# A minibinder on the strands of an NTF2 family protein

The surface covered by this binder is made largely of β-strands and their connecting loops, with exposed backbone and hydrophobic side chains set among charged ones. It belongs to a nuclear transport factor 2 (NTF2) family protein from Bacteroidota, and the sequence may represent a single domain.

Target sequence: MKKDIPQHKVEDLAIAIIPREKGDTPEAEDLWDTYIINLRDAPIKNVLINSRGYGEINGEKMKTTILRHYFEEIGPLHIAKIEPIQTKLFQITNEYWVSFSFDGYMYDKKYVFVRGSISEENFTTIPFINKKGVMIR

Starting binder, 78 residues: GAASRFSLRLFREGDDPAGPRLSLSPATVREIAEAYRRRIRSSPGGERERRREVAREARRIALDTENQRLFLEVLLAN

A model of the two together, with the target as the first chain:
């Protein structure tokens, strides 16, 4: 269990999963995009993100490949694209573990999109982009 | 399409889903390691517990071999 450092609690960073606009991409239109959103009015640096999925598909336990991304910096009040995500993965849990440096200290937060939560009924307006999607902050 | 250049793959439980490791510049690795080191030194609780927690998070980052050696060297320096 990670100890809570009051002055370093992560409250201004979000992960969002946003559907793509309709296009002529047959199998690939089964892709949405994932984003990281800096809601702080100061930059964060050395942002490390891994993503993984796990759960059951047709009664069989499955895991995804773990994908990893690095951003040298994400500016204040800014949204950045992480990676595409296949919509078939919405039937399992998708986890994003984010680490970043701020004021010379490392922080981290795990974002968990539980199975079934990535759906239009959970859509909200996503900051800094004129789109709707599912967001955890 | 773009999906063929970058794709997520499903694995069965028990398969190795490790995926590619990060390869960063030495300067970046040092900066990250110093930030983790400061977190260890400033956290409430025992140093042993703080180091264990940071080591767990460092394993999740999954740096390549050279990056990991440098990371640990900086992290554990006095």
């Amino acid at each position: 269990m990670k100890k809570d450092i009051p002055q370093h609690k992560v409250e201004d960073l979000a992960i969002a999963i946003i559907p793509r606009e309709k296009g002529d991409t047959p199998e690939a239109e089964d892709l949405w995009d994932t984003y990281i959103i800096n809601l702080r009015d100061a930059p964060i640096k050395n942002v490390l993100i891994n993503s993984r999925g796990y759960g059951e598909i047709n009664g069989e336990k499955m895991k995804t490949t773990i994908l990893r991304h690095y951003f040298e910096e994400i500016g204040p009040l800014h949204i950045a694209k992480i990676e595409p995500i296949q919509t078939k993965l919405f039937q399992i849990t998708n986890e994003y573990w984010v680490s970043f440096s701020f004021d010379g200290y490392m922080y981290d937060k795990k974002y968990v999109f539980v199975r079934g939560s990535i759906s239009e009924e959970n859509f909200t307006t996503i900051p800094f982009i004129n789109k709707k999607g599912v967001m955890i902050r | 399409g773009a999906a063929s250049r970058f794709s997520l793959r499903l694995f069965r439980e028990g398969d190795d889903p490790a995926g590619p490791r990060l390869s960063l510049s030495p300067a970046t690795v040092r900066e990250i390691a110093e930030a983790y080191r400061r977190r260890i030194r400033s956290s409430p609780g025992g140093e042993r517990e703080r180091r264990r927690e940071v080591a767990r998070e460092a394993r999740r980052i999954a740096l390549d071999t050279e990056n990991q050696r440098l990371f640990l060297e900086v992290l554990l320096a006095n």

The binder's first helix begins near target P84. A long loop then follows target K63 to Y70, helix 2 lies against target L48 and M106, and helix 3 reaches target N50 and W97. Every structure and outcome here comes from computation, not experiment. Each candidate carries substitutions in the binder and is compared with the parent sequence, the best design up to that point.

## 1. R21→N/P44→G

With R21→N/P44→G, the binder is predicted to grip the target more loosely than the parent sequence does. Both sites lie in loops. Binder residue 21 only grazes target R68 as either arginine or asparagine, and residue 44 has no lasting contact. The contacts do not explain the loss, and the parent stays.

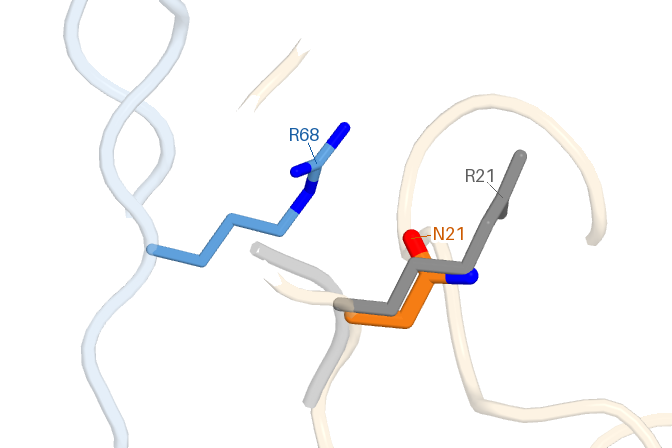
R21→N beside target R68, with the old side chain gray, the new one orange and target residues blue. In every panel, a dashed line is a polar contact in that particular model; the text counts only contacts that most of the models share.

## 2. P20→D/R60→I

For P20→D/R60→I, the prediction is weaker binding. In the binder's loop, D20 keeps proline's backbone hydrogen bond to target R68 and adds contact with target L67. In helix 3, I60 rests on target N50 but loses arginine's backbone hydrogen bond to it and its packing on target W97. Those losses, or the removal of a rigid proline, may outweigh relief from the like charge of target R52. Neither substitution is kept.

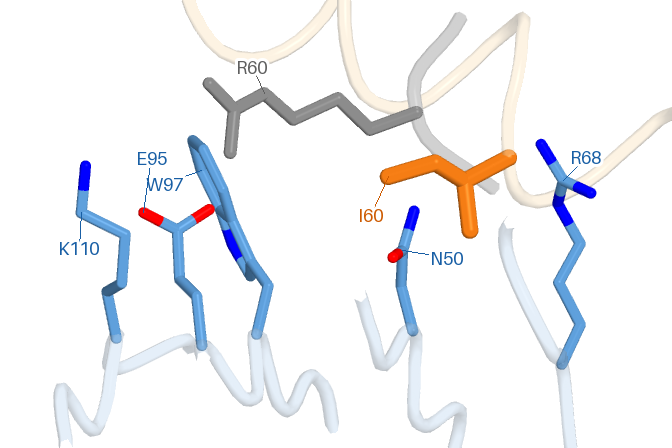
R60→I among target N50, R68, E95, W97 and K110.

## 3. F6→R/P44→Q

F6→R/P44→Q registers as probably neutral for predicted affinity. In helix 1, the binder's F6 lies against target P84, whereas arginine merely brushes target L67. Residue 44 remains away from the target. The aromatic contact appears dispensable in this pose, and the parent is unchanged.

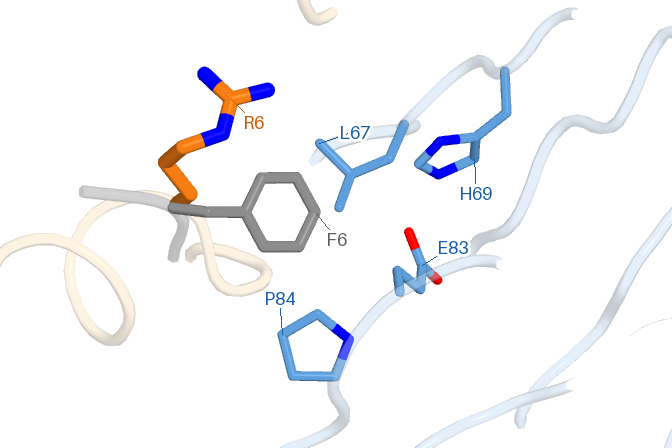
F6→R near target L67, H69, E83 and P84.

## 4. R39→S/R60→D

Once R39→S/R60→D is made, the modelled grip is about as tight as the parent's. Serine in helix 2 preserves the hydrogen bond to the backbone of target M106 but gives up the salt bridge to target D108. Binder D60 makes no stable contact.

The pose shifts, bringing binder L10 onto target I57, breaking the salt bridge from binder E31 to target K45, and separating binder E57 from the like-charged target D108. Gains and losses may cancel. The parent stands.

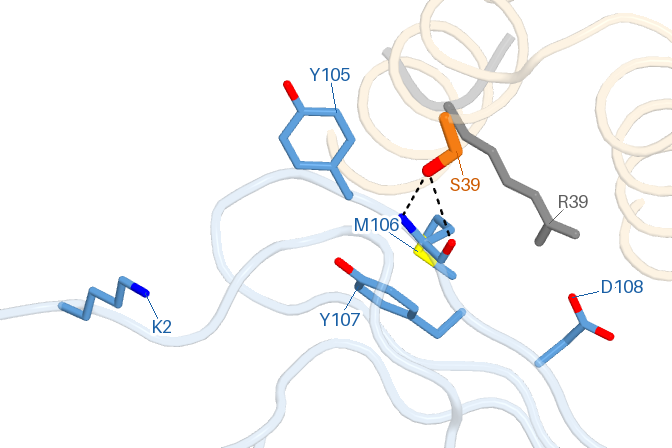
R39→S with target K2, Y105, M106, Y107 and D108.

## 5. P17→A/L22→S

The computed verdict on P17→A/L22→S is weaker binding. Binder residue 17 only skims the target's T64–I66 loop before and after. Farther along the binder's loop, L22 packs against target R68, which the small, polar serine hardly reaches. An arginine stem offers useful nonpolar surface, so uncovering it is a plausible cost, although losing proline may also matter. The pair is dropped.

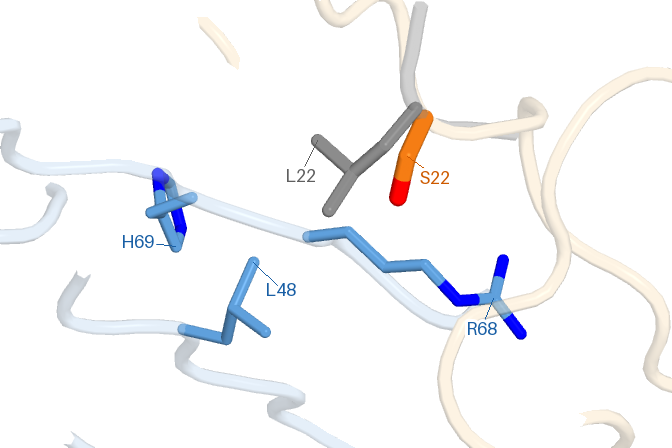
L22→S beside target L48, R68 and H69.

## 6. L24→A/P44→V

L24→A/P44→V points to a large loss of predicted affinity. No reliable pose emerges, so the new contacts are unknown. In the parent, which is retained, loop residue L24 lies against the ring of target Y70, and alanine is probably too short to replace it. Binder P44 has no persistent target contact, but valine there could disturb the binder's own fold.

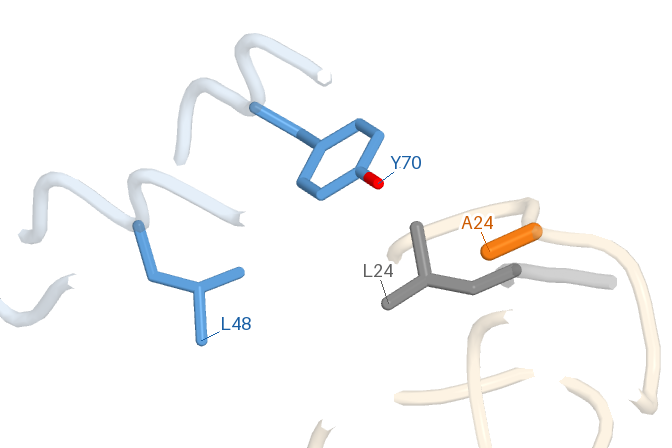
L24→A with target L48 and Y70.

## 7. R9→K/F11→W

With R9→K/F11→W, the binder is expected to hold about as tightly as the parent. Binder R9 and F11 pair their backbones with target T65 and K63, and F11 also packs on target T64 and T65. These interactions disappear, leaving K9 just grazing target Q86 and W11 grazing target K63. The contacts do not account for the level outcome. The parent remains.

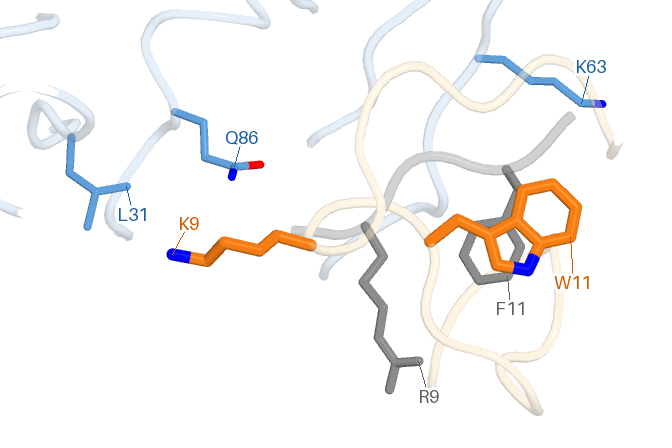
R9→K/F11→W with target L31, K63 and Q86, the old binder laid onto the new pose.

## 8. S7→G/F11→L

For S7→G/F11→L, the prediction is stronger binding. Binder L11 keeps the backbone hydrogen bond to target K63 and the packing on target T64 and T65, and now packs on K63 too. G7 comes lightly against target L67 and P84, where serine had no regular contact.

The pose shifts, setting binder A3 on target L67 and binder F6 on target L31 and Q86. Glycine's backbone freedom may let helix 1 settle, while leucine may fit the target loop more snugly; their contributions cannot be separated. This candidate becomes the parent sequence.

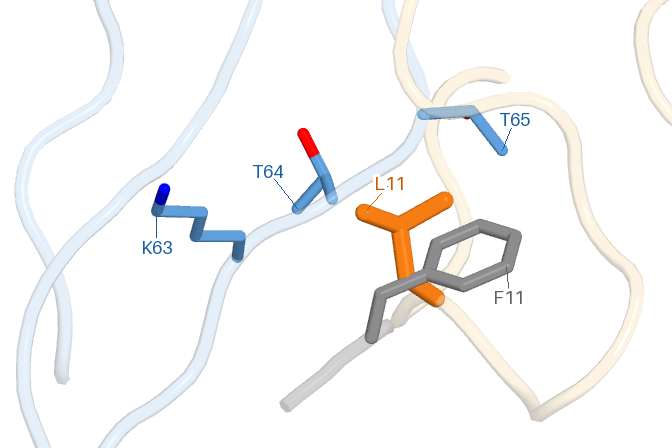
F11→L against target K63, T64 and T65.

## 9. I61→V/A62→G

I61→V/A62→G signals a gain in predicted affinity. At the end of helix 3, valine retains isoleucine's packing on target L48. In the following loop, glycine only brushes target R68, on which alanine rested. Binder R38 also loses its packing on target G104. No added contact explains the gain, though smaller residues may ease crowding. Both substitutions are carried forward.

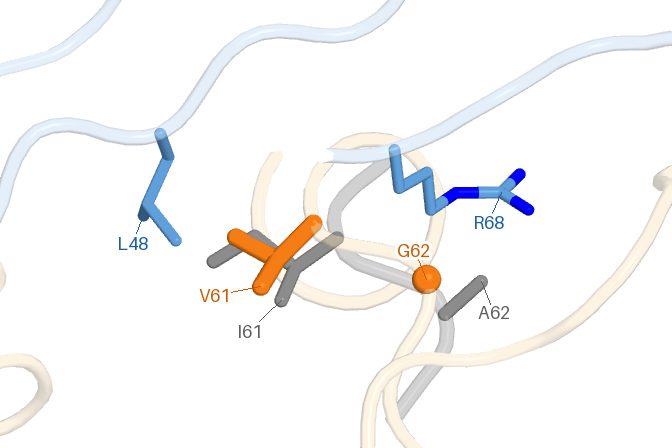
I61→V/A62→G beside target L48 and R68.

## 10. A3→R/F6→Y

Once A3→R/F6→Y is made, the modelled grip roughly matches the parent's. In helix 1, tyrosine covers target L31 and Q86 as phenylalanine does, while R3 loses alanine's contact with target L67. This end of the binder seems tolerant of added polarity. The parent is kept.

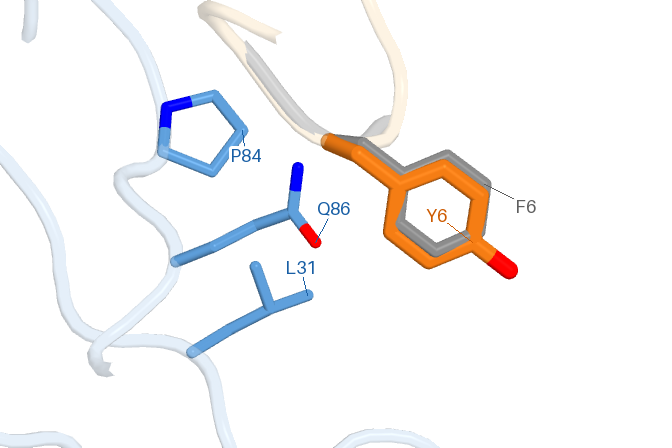
F6→Y with target L31, P84 and Q86.

## 11. F6→D/A35→S

The computed verdict on F6→D/A35→S is little difference. Binder D6 still meets target Q86 but leaves target L31, and binder A3 leaves target L67. In helix 2, S35 keeps alanine's packing on target Y105 and M106 and adds a backbone hydrogen bond with M106. That bond may offset the losses, or position 6 may simply matter little. The parent does not change.

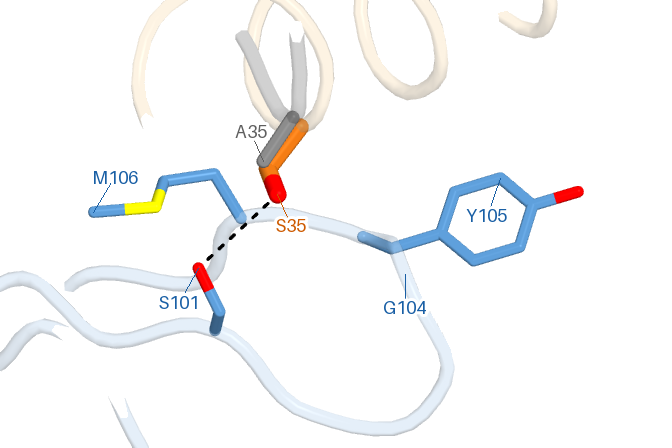
A35→S near target S101, G104, Y105 and M106.

## 12. G7→S/G62→A

G7→S/G62→A points to a loss of predicted affinity. It restores two starting loop residues while keeping binder L11 and V61. S7 skims target L67 and P84 as glycine does, and A62 packs on target R68 again.

The pose shifts, however. Binder G19 gains a backbone hydrogen bond to target R68, but binder A3, F6 and L8 lose their packing on target L67, Q86 and S51, respectively. At least one glycine therefore seems to help seat the binder, and both stay in the parent.

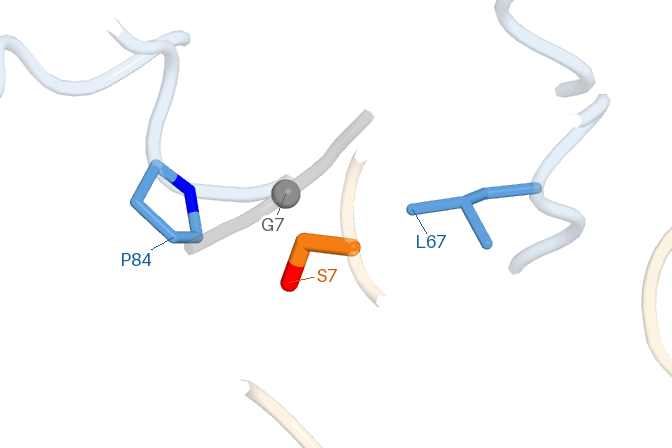
G7→S beside target L67 and P84.

## 13. G7→V/R60→L

With G7→V/R60→L, the binder is predicted to hold more loosely than the parent. Binder L60 preserves the backbone hydrogen bond to target N50 and the packing on target W97. V7 packs on target P84, and binder L10 reaches target I57, but binder A3 leaves target L67, and both F6 and L8 lose interactions with target Q86. The resemblance to candidate 12 suggests that a side chain at position 7 displaces helix 1, though L60 may share the cost. The pair is set aside.

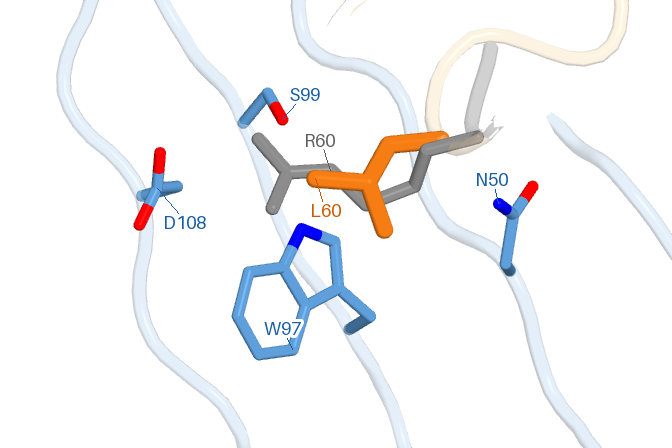
R60→L among target N50, W97, S99 and D108.

## 14. R5→L/R9→Q

For R5→L/R9→Q, the prediction is no real change in binding. In helix 1, leucine trades a salt bridge with target E27 for glancing contact with target L31 and P84. Binder Q9 retains arginine's hydrogen bonding to target T65, which uses the binder's backbone and so need not depend on a charged side chain. The parent stays.

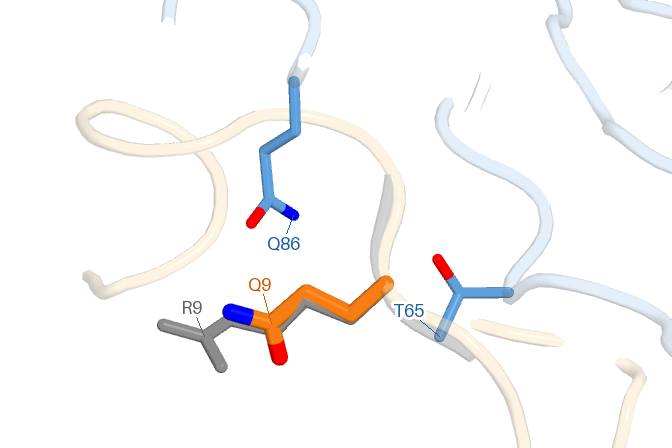
R9→Q with target T65 and Q86.

## 15. Y36→R/R38→K

Y36→R/R38→K signals a gain in predicted affinity. In helix 2, R36 takes over both of tyrosine's roles, hydrogen bonding to target S99 and packing on target M106. K38 keeps the hydrogen bond to the backbone of target G104 but no longer lies on target Y105.

Elsewhere, binder A35 also comes off target Y105, binder R39 loses its hydrogen bond to the backbone of target M106, and binder R60 nears the like-charged target K110. These contacts do not explain the gain, although added positive charge may suit nearby target D108. Both substitutions enter the parent sequence.

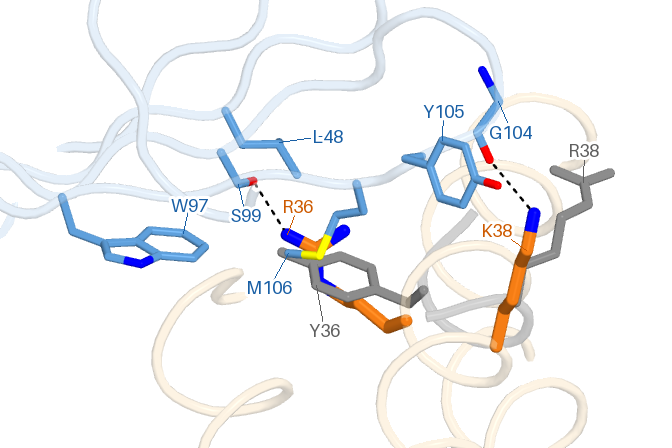
Y36→R/R38→K with target L48, W97, S99, G104, Y105 and M106.

## 16. G7→Y/V61→E

Once G7→Y/V61→E is made, the binder is expected to grip far more loosely than the parent, and no dependable pose is found. Binder V61 ordinarily packs on target L48 and forms a backbone hydrogen bond to target R68. Glutamate would press a charge against that leucine, while tyrosine would add bulk where glycine skirts target L67 and P84. Either could be disruptive, and neither is kept.

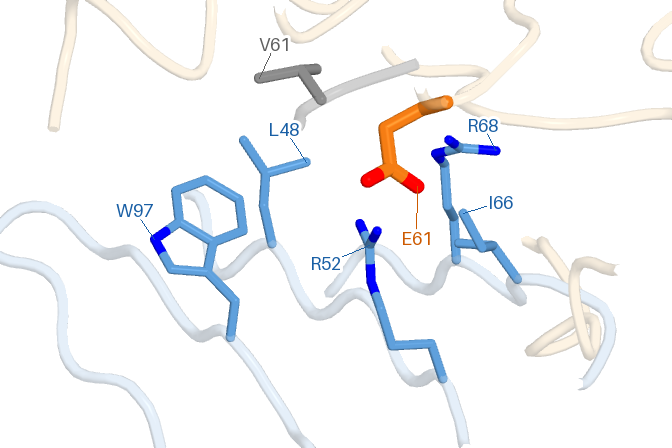
V61→E with target L48, R52, I66, R68 and W97, the variant laid onto the earlier design's pose.

## 17. L11→R/A35→G

The computed verdict on L11→R/A35→G is weaker binding. Binder R11 still packs along target K63 to T65 but loses the backbone hydrogen bond to K63. Binder R9 gains packing on target T65, while F6 leaves target L31 and Q86, and L8 leaves target I66. Residue 35 makes only faint contact either way, but glycine may destabilize helix 2. Because candidate 7 loses the same hydrogen bond without penalty, that bond alone is an uncertain explanation. The parent stands.

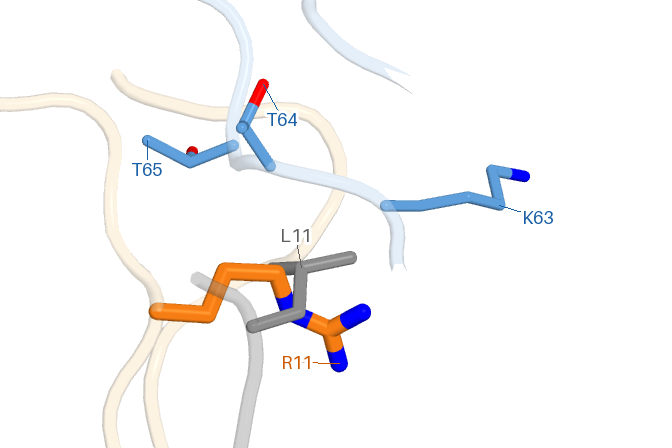
L11→R against target K63, T64 and T65.

## The resulting design

The best design overall is candidate 15, carrying S7→G/F11→L/Y36→R/R38→K/I61→V/A62→G. Its interface is modelled with confidence, and it is predicted to bind far better than the starting binder.

Final sequence: GAASRFGLRLLREGDDPAGPRLSLSPATVREIAEARRKRIRSSPGGERERRREVAREARRVGLDTENQRLFLEVLLAN

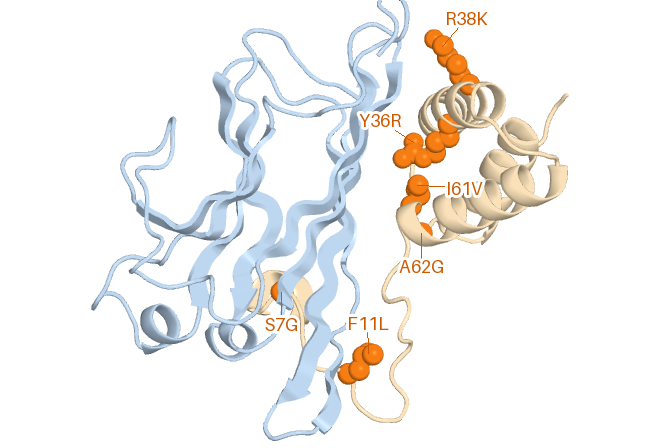
The whole final complex, with the target pale blue, the binder pale orange and side chains that differ from the start as orange spheres.

## What the target asks of a binder

The predictions favor a binder loop that follows target K63 to Y70. Binder L8 sits among target S51, R52, T64, I66 and L67, positions 9 and 11 pair through their backbones, and leucines at 11, 22 and 24 cover target K63 to T65, R68 and Y70. On the helices, they favor aliphatic residues against target L48, here I32 and V61, and long basic side chains at 36, 38 and 39 to meet target S99, G104, M106 and D108. Binder R60 lies on target W97 and also forms a salt bridge with D108. Glycine is favored at 7 and 62, whereas helix 1 tolerates varied side chains.

Since every substitution comes paired with another, the cautions are inferences. The predictions weigh against shortening binder L22 or L24, adding a side chain at 7, placing charge at 11 or 61, putting glycine at 35, and replacing R60 with a purely aliphatic residue.